A tryptophan in a helix, next to a short strand, is the most distinctive residue of the site studied here on a DUF5678 domain-containing protein from Cytophagales. The binder was an antibody Fv, with VH and VL each numbered sequentially along its own chain. Every binding outcome below was derived from scoring the interfaces of predicted structures, so neither structures nor outcomes were measured.

Target sequence: MNTLTIDQIKAQYPDEWVLVGNPSLSGATVLGGIVIDHSKDKREIAYRQPNWRAQFQSAITVFTGDKPKNRKFWL

Starting design: VH: QVQLVQSGAEVKKPGSSVKVSCKASGGSVSNLDIIWVRQAPGQGLEWMGRIVDSLDYYNYAQKFQGRVTITADKSTTTAYMELSSLRSEDTAVYYCARLVDYDDDTRLEDWGQGTLVTVSS VL: DIQMTQSPSTLSASVGDRVTITCRASQSISNNLAWYQQKPGKAPKLLIYKASSLQSGVPSRFSGSGSGTEFTLTISSLQPDDFATYYCQQGNWRTFTFGQGTKLEIK

Predicted structure:
Amino acid sequence: MNTLTIDQIKAQYPDEWVLVGNPSLSGATVLGGIVIDHSKDKREIAYRQPNWRAQFQSAITVFTGDKPKNRKFWL
Amino acid sequence: QVQLVQSGAEVKKPGSSVKVSCKASGGSVSNLDIIWVRQAPGQGLEWMGRIVDSLDYYNYAQKFQGRVTITADKSTTTAYMELSSLRSEDTAVYYCARLVDYDDDTRLEDWGQGTLVTVSS
Amino acid sequence: DIQMTQSPSTLSASVGDRVTITCRASQSISNNLAWYQQKPGKAPKLLIYKASSLQSGVPSRFSGSGSGTEFTLTISSLQPDDFATYYCQQGNWRTFTFGQGTKLEIK
Repeated sequence: MNTLTIDQIKAQYPDEWVLVGNPSLSGATVLGGIVIDHSKDKREIAYRQPNWRAQFQSAITVFTGDKPKNRKFWL
Repeated sequence: QVQLVQSGAEVKKPGSSVKVSCKASGGSVSNLDIIWVRQAPGQGLEWMGRIVDSLDYYNYAQKFQGRVTITADKSTTTAYMELSSLRSEDTAVYYCARLVDYDDDTRLEDWGQGTLVTVSS
Repeated sequence: DIQMTQSPSTLSASVGDRVTITCRASQSISNNLAWYQQKPGKAPKLLIYKASSLQSGVPSRFSGSGSGTEFTLTISSLQPDDFATYYCQQGNWRTFTFGQGTKLEIK
């Protein structure tokens, strides 16, 4: 698996939730990492990737599209 | 002032699992940025892992990767730490601590009271 | 992985003494260092954050200094309440590491 920048992730998976393993962070800002999974539906990622902890020390889930109007999309 | 209240002491057999809770209350508890630390008898402090619930971010110490799972329930403002495949060396007091600002990892201002987990035959 | 080494491991001192505890990082951590006090059976208590910032409610006799790889905690005049174990902690966006601790005992 190759490490991608956040711009590369956004280009490959536009308007999706992306589970990023061993992410590079600057404060709360994701700079990049390894794409573990991606989906239009965040809950599908959790269902498909119950054991990501076996391979990755850290992970973050990010949305690559525009900020949602309703905060519930971030839950 | 945020208060962290942990679940009570537990006695476990080797090979089992333990799940310790850490309920945050008081102040403006809108974010759960929680780390877990343990302390074996007569030993120092050892970091286990972190959750930043608002970011859906998890980070585990390499020593515990694969055995520890940290989760949070925002509706109850409670974080959980589950340690599996327990061994006698896992006998320790387990603490949760809260970061006031997730951009300042040197400010563990709020600590739970600790949970003694004893692993014995 | 960043390692934190404290010295001394144990320090004997008298009430009124000036005490200095040092913490060395295996690589530069800028000012991302905290100091904690822990008494037996109690959770750690934050004293200093960001190397030199005094936590609210902590007596002014406690001070922190340093940056990069070497840091110090100073207690200018020991009080009976100060006999405890002290830990340094580095924190960056990825990991947390504690020093092994310095036990401050009454002489």

In the starting model, VH CDR-H2 lay along the target's strand. VH Asp56 formed a salt bridge with target Lys42, VH Tyr57 rested against target Leu25 and Ile60, and VH Tyr58 met target Trp52. VH framework residues Tyr60, Gln65 and Thr69 gathered around target Arg53, while VL Trp93 reached target Leu25. This design was the initial reference, and each mutant was built on and compared with the reference of the time.

VH Tyr58Leu + Asn59Tyr was predicted to destabilize the complex severely. VH Tyr58 had held its ring against target Trp52 and hydrogen bonded, main chain to main chain, with target Ala59, while VH Asn59 had touched target Ser58. The mutant could not be placed reliably. Either the lost ring or the added bulk next door may have been responsible.

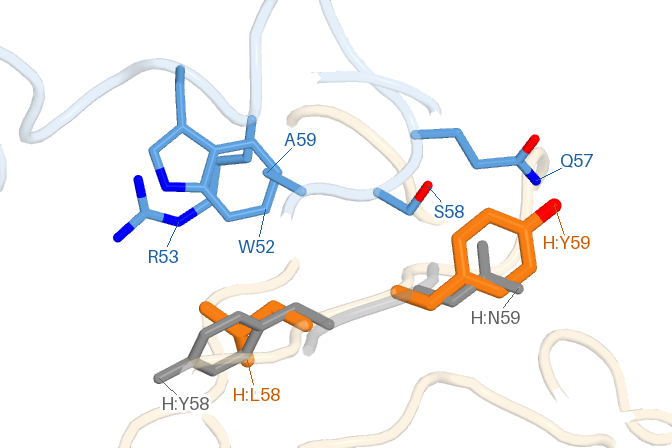
VH Tyr58Leu + Asn59Tyr near target Trp52, Ser58 and Ala59, with old side chains in gray, new ones in orange and target residues in blue. Here and below, any dashes link polar atoms that lie close in one sampled model; the text goes by what most predictions agree on, which may be fewer bonds.

With VH Tyr102Asp, predicted binding was reduced. This CDR-H3 tyrosine had made no consistent contact with the target, and the mutant's position was uncertain. The change put another carboxylate into a loop already rich in aspartate, where repulsion may have altered the loop's shape.

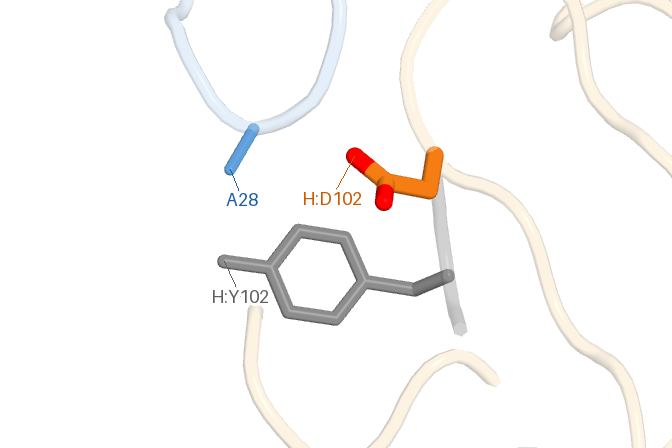
VH Tyr102Asp, laid onto the reference pose, near target Ala28.

VH Tyr57Asp was expected to reduce affinity sharply. The CDR-H2 tyrosine had covered target Leu25 and Ile60, and without it no dependable binding mode emerged. A short, charged side chain is costly to remove from water and would probably have left these aliphatic residues poorly covered.

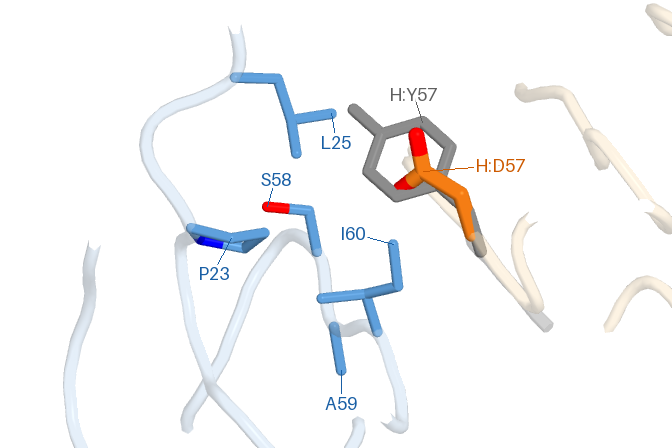
VH Tyr57Asp, laid onto the reference pose, with target Pro23, Leu25 and Ile60.

VH Tyr58Gly scored far below the reference, and its placement was unresolved. Glycine could in principle still have bonded to the backbone of target Ala59, but it offered nothing to target Trp52. Its flexibility may also have loosened this stretch of CDR-H2.

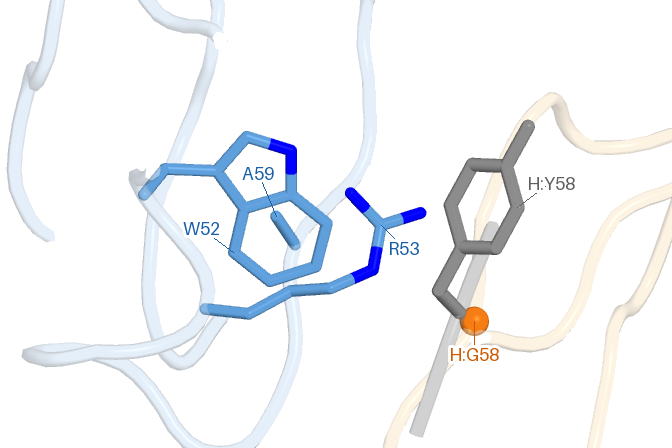
VH Tyr58Gly, laid onto the reference pose, with target Trp52, Arg53 and Ala59.

VH Asp56Phe was predicted to impair binding greatly. The aspartate had paired with target Lys42 and had both touched and hydrogen bonded to target Thr61. The mutant gave no trustworthy arrangement, plausibly because a nonpolar ring can neither balance the lysine's charge nor replace a polar side-chain bond.

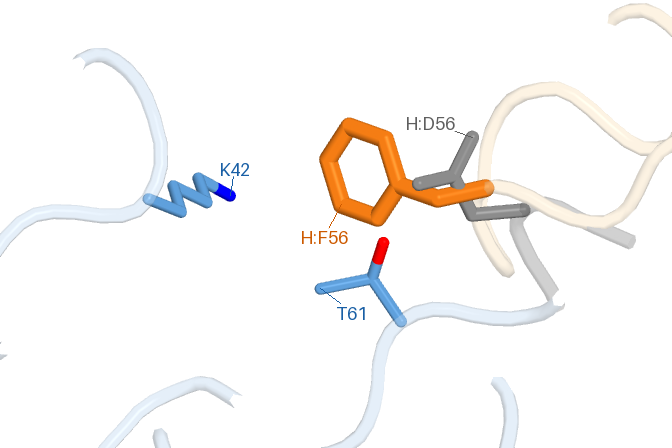
VH Asp56Phe beside target Lys42 and Thr61.

For VH Tyr102Ala, predicted binding was improved, and this mutant became the reference. Neither tyrosine nor alanine engaged the target consistently, so direct contacts did not explain the gain. Since aspartate had fared worse here, removing the ring was not sufficient; a small, neutral residue may have let CDR-H3 settle without adding charge.

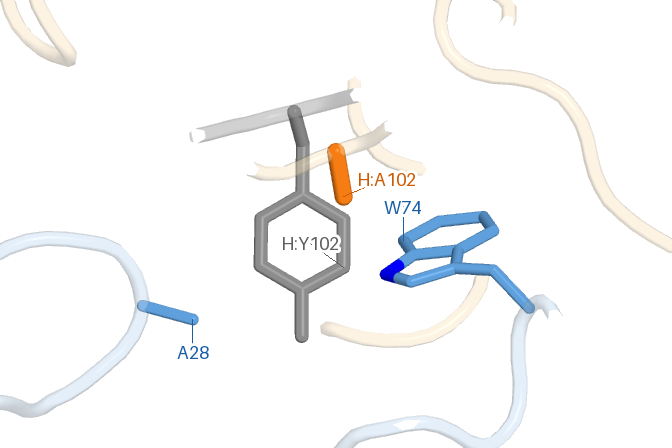
VH Tyr102Ala with target Ala28 and Trp74.

VL Asn92Asp + Phe96Val was expected to enhance affinity, and both changes were carried forward. Neither CDR-L3 position had a lasting target contact before or after, but the interface adjusted elsewhere. VH Tyr57 extended its reach to target Pro23 and Ser58, and VH Gln65 gained a hydrogen bond to the backbone of target Ala54. VH Asp56 gave up a hydrogen bond and close packing with target Thr61, and VL Trp93 lost touch with target Ala28. The benefit was presumably indirect and could not be assigned to either change alone.

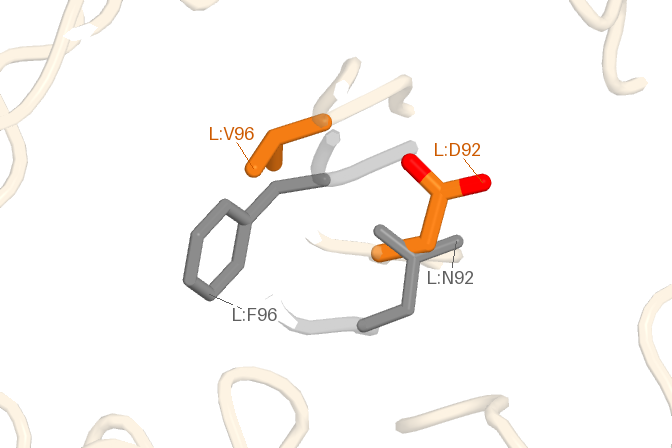
VL Asn92Asp + Phe96Val, with no target residue close enough to be drawn.

VL Arg94Lys left predicted binding essentially unchanged, and the reference was kept. Neither side chain formed a persistent contact with the target. Both are long and positively charged, which may explain why they were interchangeable in CDR-L3.

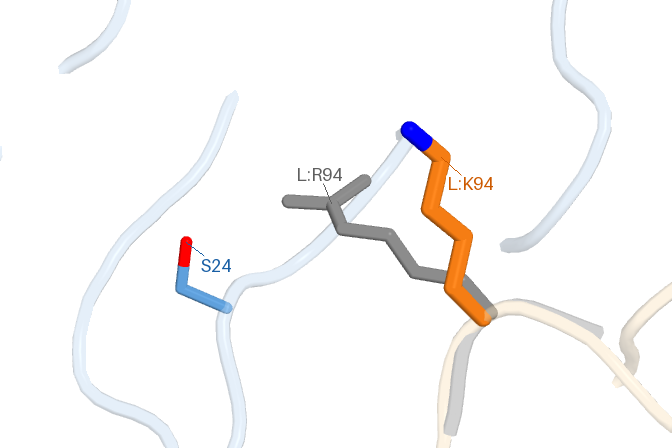
VL Arg94Lys near target Ser24.

VH Asp103Ser was predicted to destabilize the complex. The aspartate had rested against Gly27 in a target loop, whereas serine made no regular contact, and the bond from VH Gln65 to target Ala54 also disappeared. The shorter side chain probably failed to bridge the gap from CDR-H3.

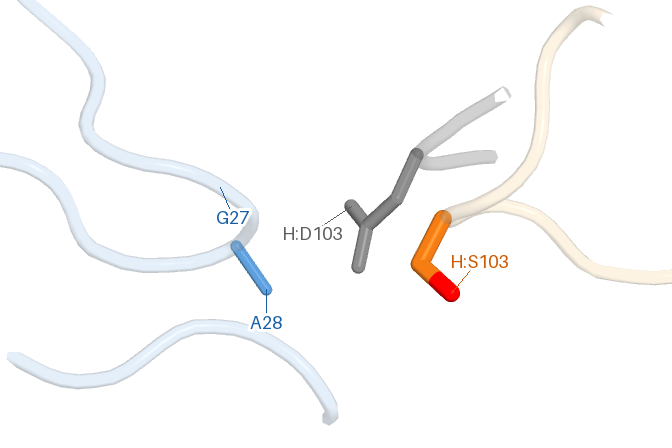
VH Asp103Ser beside target Gly27 and Ala28.

With VH Tyr58Phe, predicted binding was greatly reduced. Phenylalanine kept the contact with target Trp52 and the main-chain bond to target Ala59, and it also lay against target Arg53, Phe56, Gln57, Ser58 and Ala59. VH Asp56 regained a hydrogen bond to target Thr61, but VH Tyr60 lost the contact it had by then with target Trp52. Broader contact thus did not mean a better design. The tyrosine hydroxyl had no identified bonding partner on the target, so its value was not obvious, although it may have helped to position the ring.

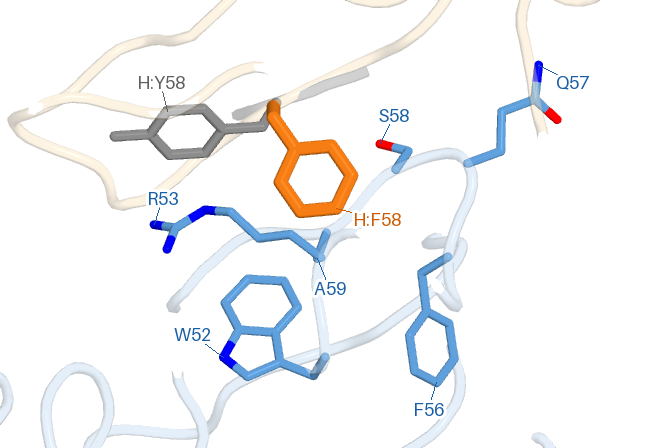
VH Tyr58Phe among target Trp52, Arg53, Phe56, Gln57, Ser58 and Ala59.

VH Tyr57Ser + Tyr58Val fell far below the reference in score and could not be positioned with certainty. One ring had spanned target Pro23, Leu25, Ser58 and Ile60, and the other had met target Trp52. The much smaller replacements presumably filled neither space, though their separate effects were unknown.

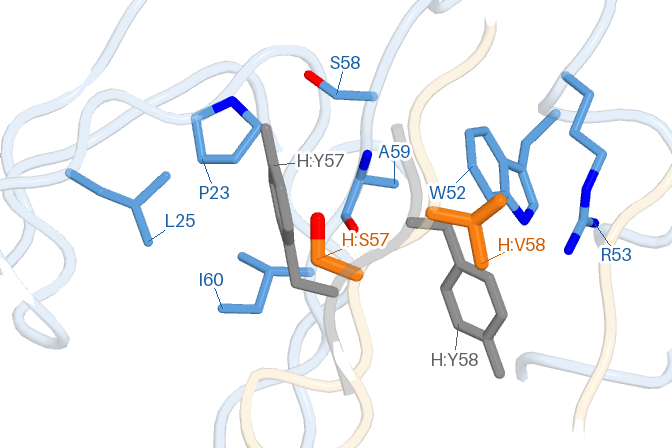
VH Tyr57Ser + Tyr58Val, laid onto the reference pose, with target Leu25, Trp52, Ala59 and Ile60.

A large drop in affinity was expected for VH Tyr58Lys. The contacts with target Trp52 and Ala59 gave way to an ill-defined complex. Lysine can interact favorably with a tryptophan face, but here it lacked the tyrosine's flat shape and may have been repelled by nearby target Arg53.

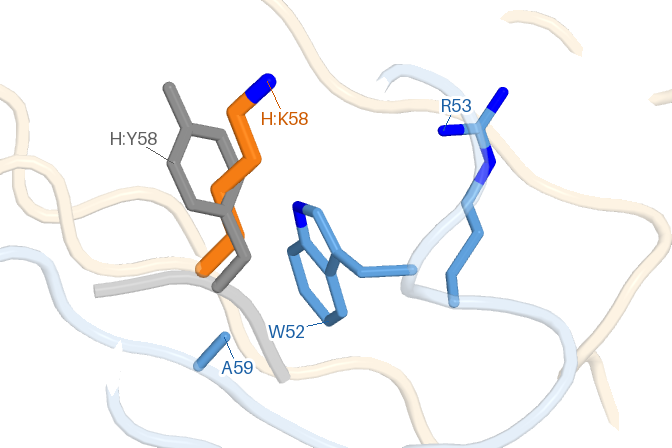
VH Tyr58Lys with target Trp52, Arg53 and Ala59.

VH Tyr57Arg + VL Trp93Asn was predicted to impair binding severely. Both aromatic residues had touched target Leu25, and VL Trp93 had also lain against target Gly27 and hydrogen bonded to its backbone. No reliable model of the complex resulted. Putting polar side chains in both places probably stripped the leucine of its hydrophobic cover, but the tryptophan's own contribution was not isolated.

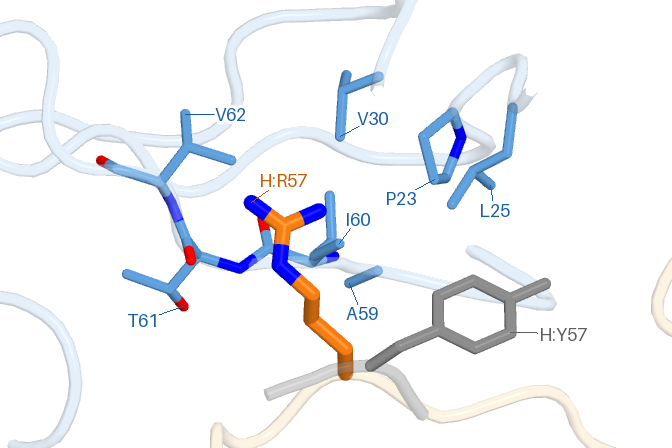
The VH Tyr57Arg change, laid onto the reference pose, with target Pro23, Leu25 and Ile60.

VH Leu55Gly was predicted to destabilize the complex substantially. The CDR-H2 leucine had leaned on target Ala28, whereas the glycine only grazed target Arg53 as the Fv moved to a different position. VH Tyr57 lost target Pro23 and Ser58, and VH Tyr60 lost target Trp52. The leucine therefore seemed to steady the whole loop, through its nonpolar contact, its more restricted backbone, or both.

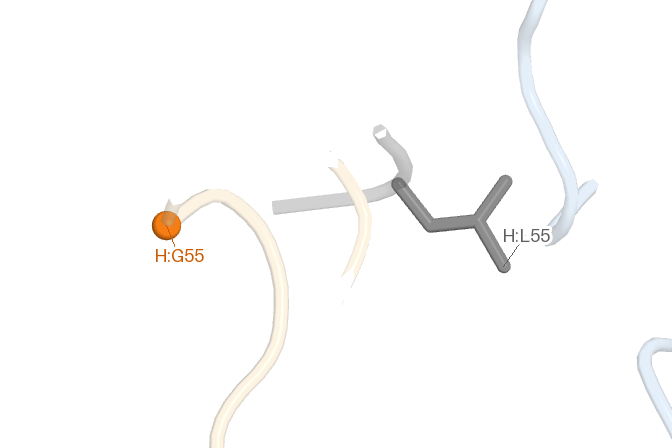
VH Leu55Gly, with the old binder laid onto the new pose and no target residue close enough to be drawn.

VL Thr95Leu scored below the reference. Neither residue held a target contact at this CDR-L3 position. VL Trp93 regained target Ala28, but VH Asp103 left target Gly27 and VH Gln65 lost its bond to target Ala54. The larger, nonpolar side chain may have nudged the loops, giving up interactions worth more than the one it restored.

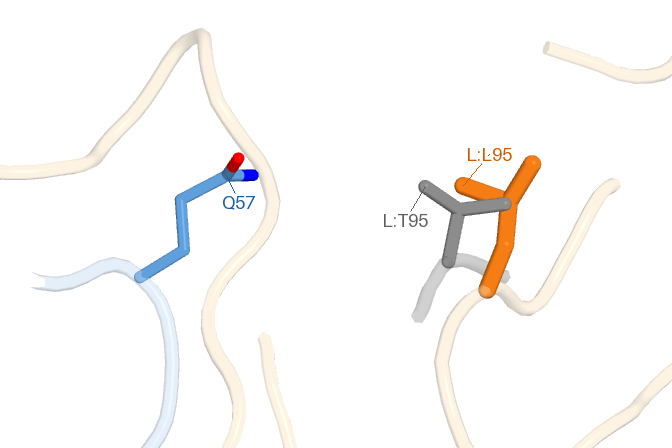
VL Thr95Leu near target Gln57.

For VH Asp56Ile, predicted binding was much reduced. Isoleucine preserved the reference's main-chain hydrogen bond with target Thr61 and touched target Phe73, but the salt bridge to target Lys42 was gone and the Fv was displaced. VH Tyr58 now met target Arg53, and VL Arg94 met target Leu25. Meanwhile, VH Leu55, Tyr57 and Tyr60 parted from target Ala28, Pro23 and Trp52, respectively. Together with the phenylalanine mutant, this suggested that nonpolar contact could not replace the charge pairing.

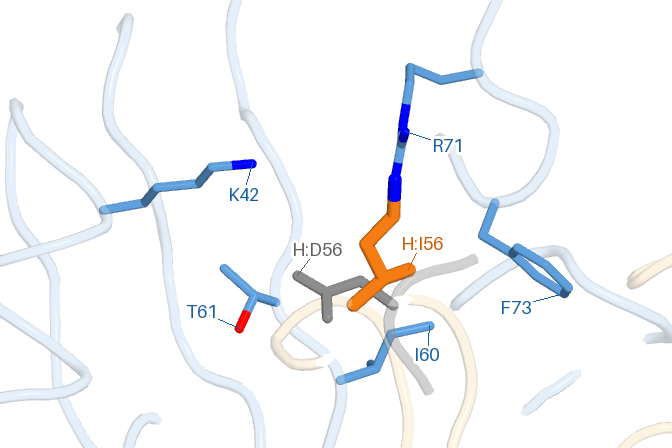
VH Asp56Ile with target Lys42, Thr61 and Phe73.

VL Arg94Gly was expected to reduce affinity considerably. The position had no stable target contact with either residue, but VL Trp93 picked up target Ala28 while VH Asp103 lost target Gly27. These small differences hardly accounted for the size of the effect. Because lysine had been tolerated, glycine may have made CDR-L3 too flexible or removed a useful long, basic side chain.

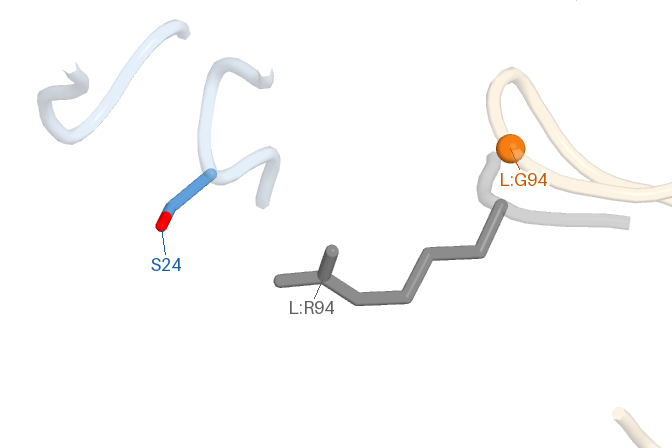
VL Arg94Gly near target Ser24.

VH Asp105Asn was predicted to stabilize the complex and became the reference. Neither residue contacted the target consistently, leaving the gain without a direct structural explanation. The amide removed a negative charge with little change in size, which may have eased repulsion within the acidic CDR-H3.

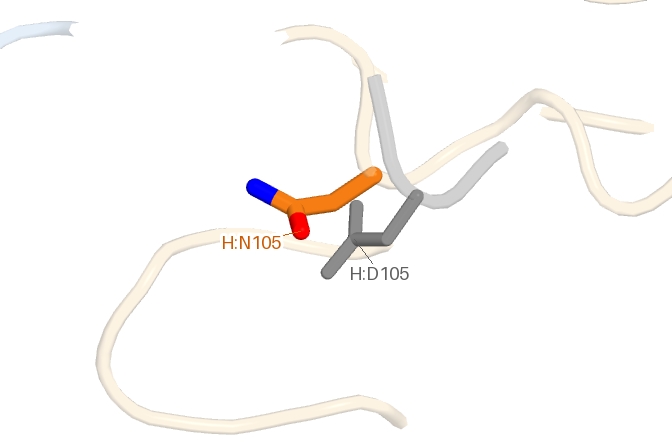
VH Asp105Asn, with no target residue close enough to be drawn.

The best design overall carried VH Tyr102Ala + Asp105Asn and VL Asn92Asp + Phe96Val. It scored far above the starting design, and its interface was predicted with confidence. None of the retained changes made a consistent target contact, so they appeared to act by supporting the residues that did.

Final design: VH: QVQLVQSGAEVKKPGSSVKVSCKASGGSVSNLDIIWVRQAPGQGLEWMGRIVDSLDYYNYAQKFQGRVTITADKSTTTAYMELSSLRSEDTAVYYCARLVDADDNTRLEDWGQGTLVTVSS VL: DIQMTQSPSTLSASVGDRVTITCRASQSISNNLAWYQQKPGKAPKLLIYKASSLQSGVPSRFSGSGSGTEFTLTISSLQPDDFATYYCQQGDWRTVTFGQGTKLEIK

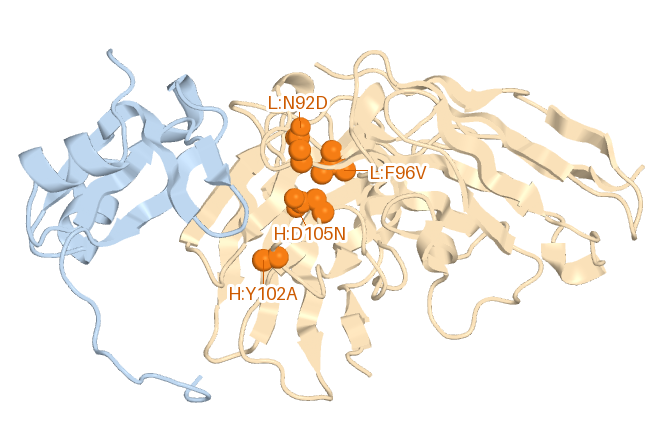
The whole final complex, with the target in pale blue, the binder in pale orange and the side chains that differ from the start as orange spheres.

Taken together, the predictions favored a binder that paired its CDR-H2 backbone with the target strand at Ala59 and Thr61 and presented specific side chains along it. These were leucine at VH 55 against target Ala28, aspartate at VH 56 for target Lys42, tyrosine at VH 57 over target Pro23, Leu25 and Ile60, and tyrosine at VH 58 against target Trp52. VH Asp103 and VL Trp93 flanked this core at the target loop around Gly27. VH framework residues Tyr60 and Gln65 hydrogen bonded in the region of target Arg53 to Gln57, although they were never varied.

Outside the contact surface, the predictions favored a small neutral residue at VH 102, a neutral amide at VH 105, aspartate and valine together at VL 92 and 96, and arginine or lysine at VL 94. They disfavored nonpolar residues at VH 56, small or charged ones at VH 57, and every replacement tried at VH 58, even phenylalanine. Glycine at VH 55 or VL 94, aspartate at VH 102, serine at VH 103 and leucine at VL 95 were also predicted to impair binding.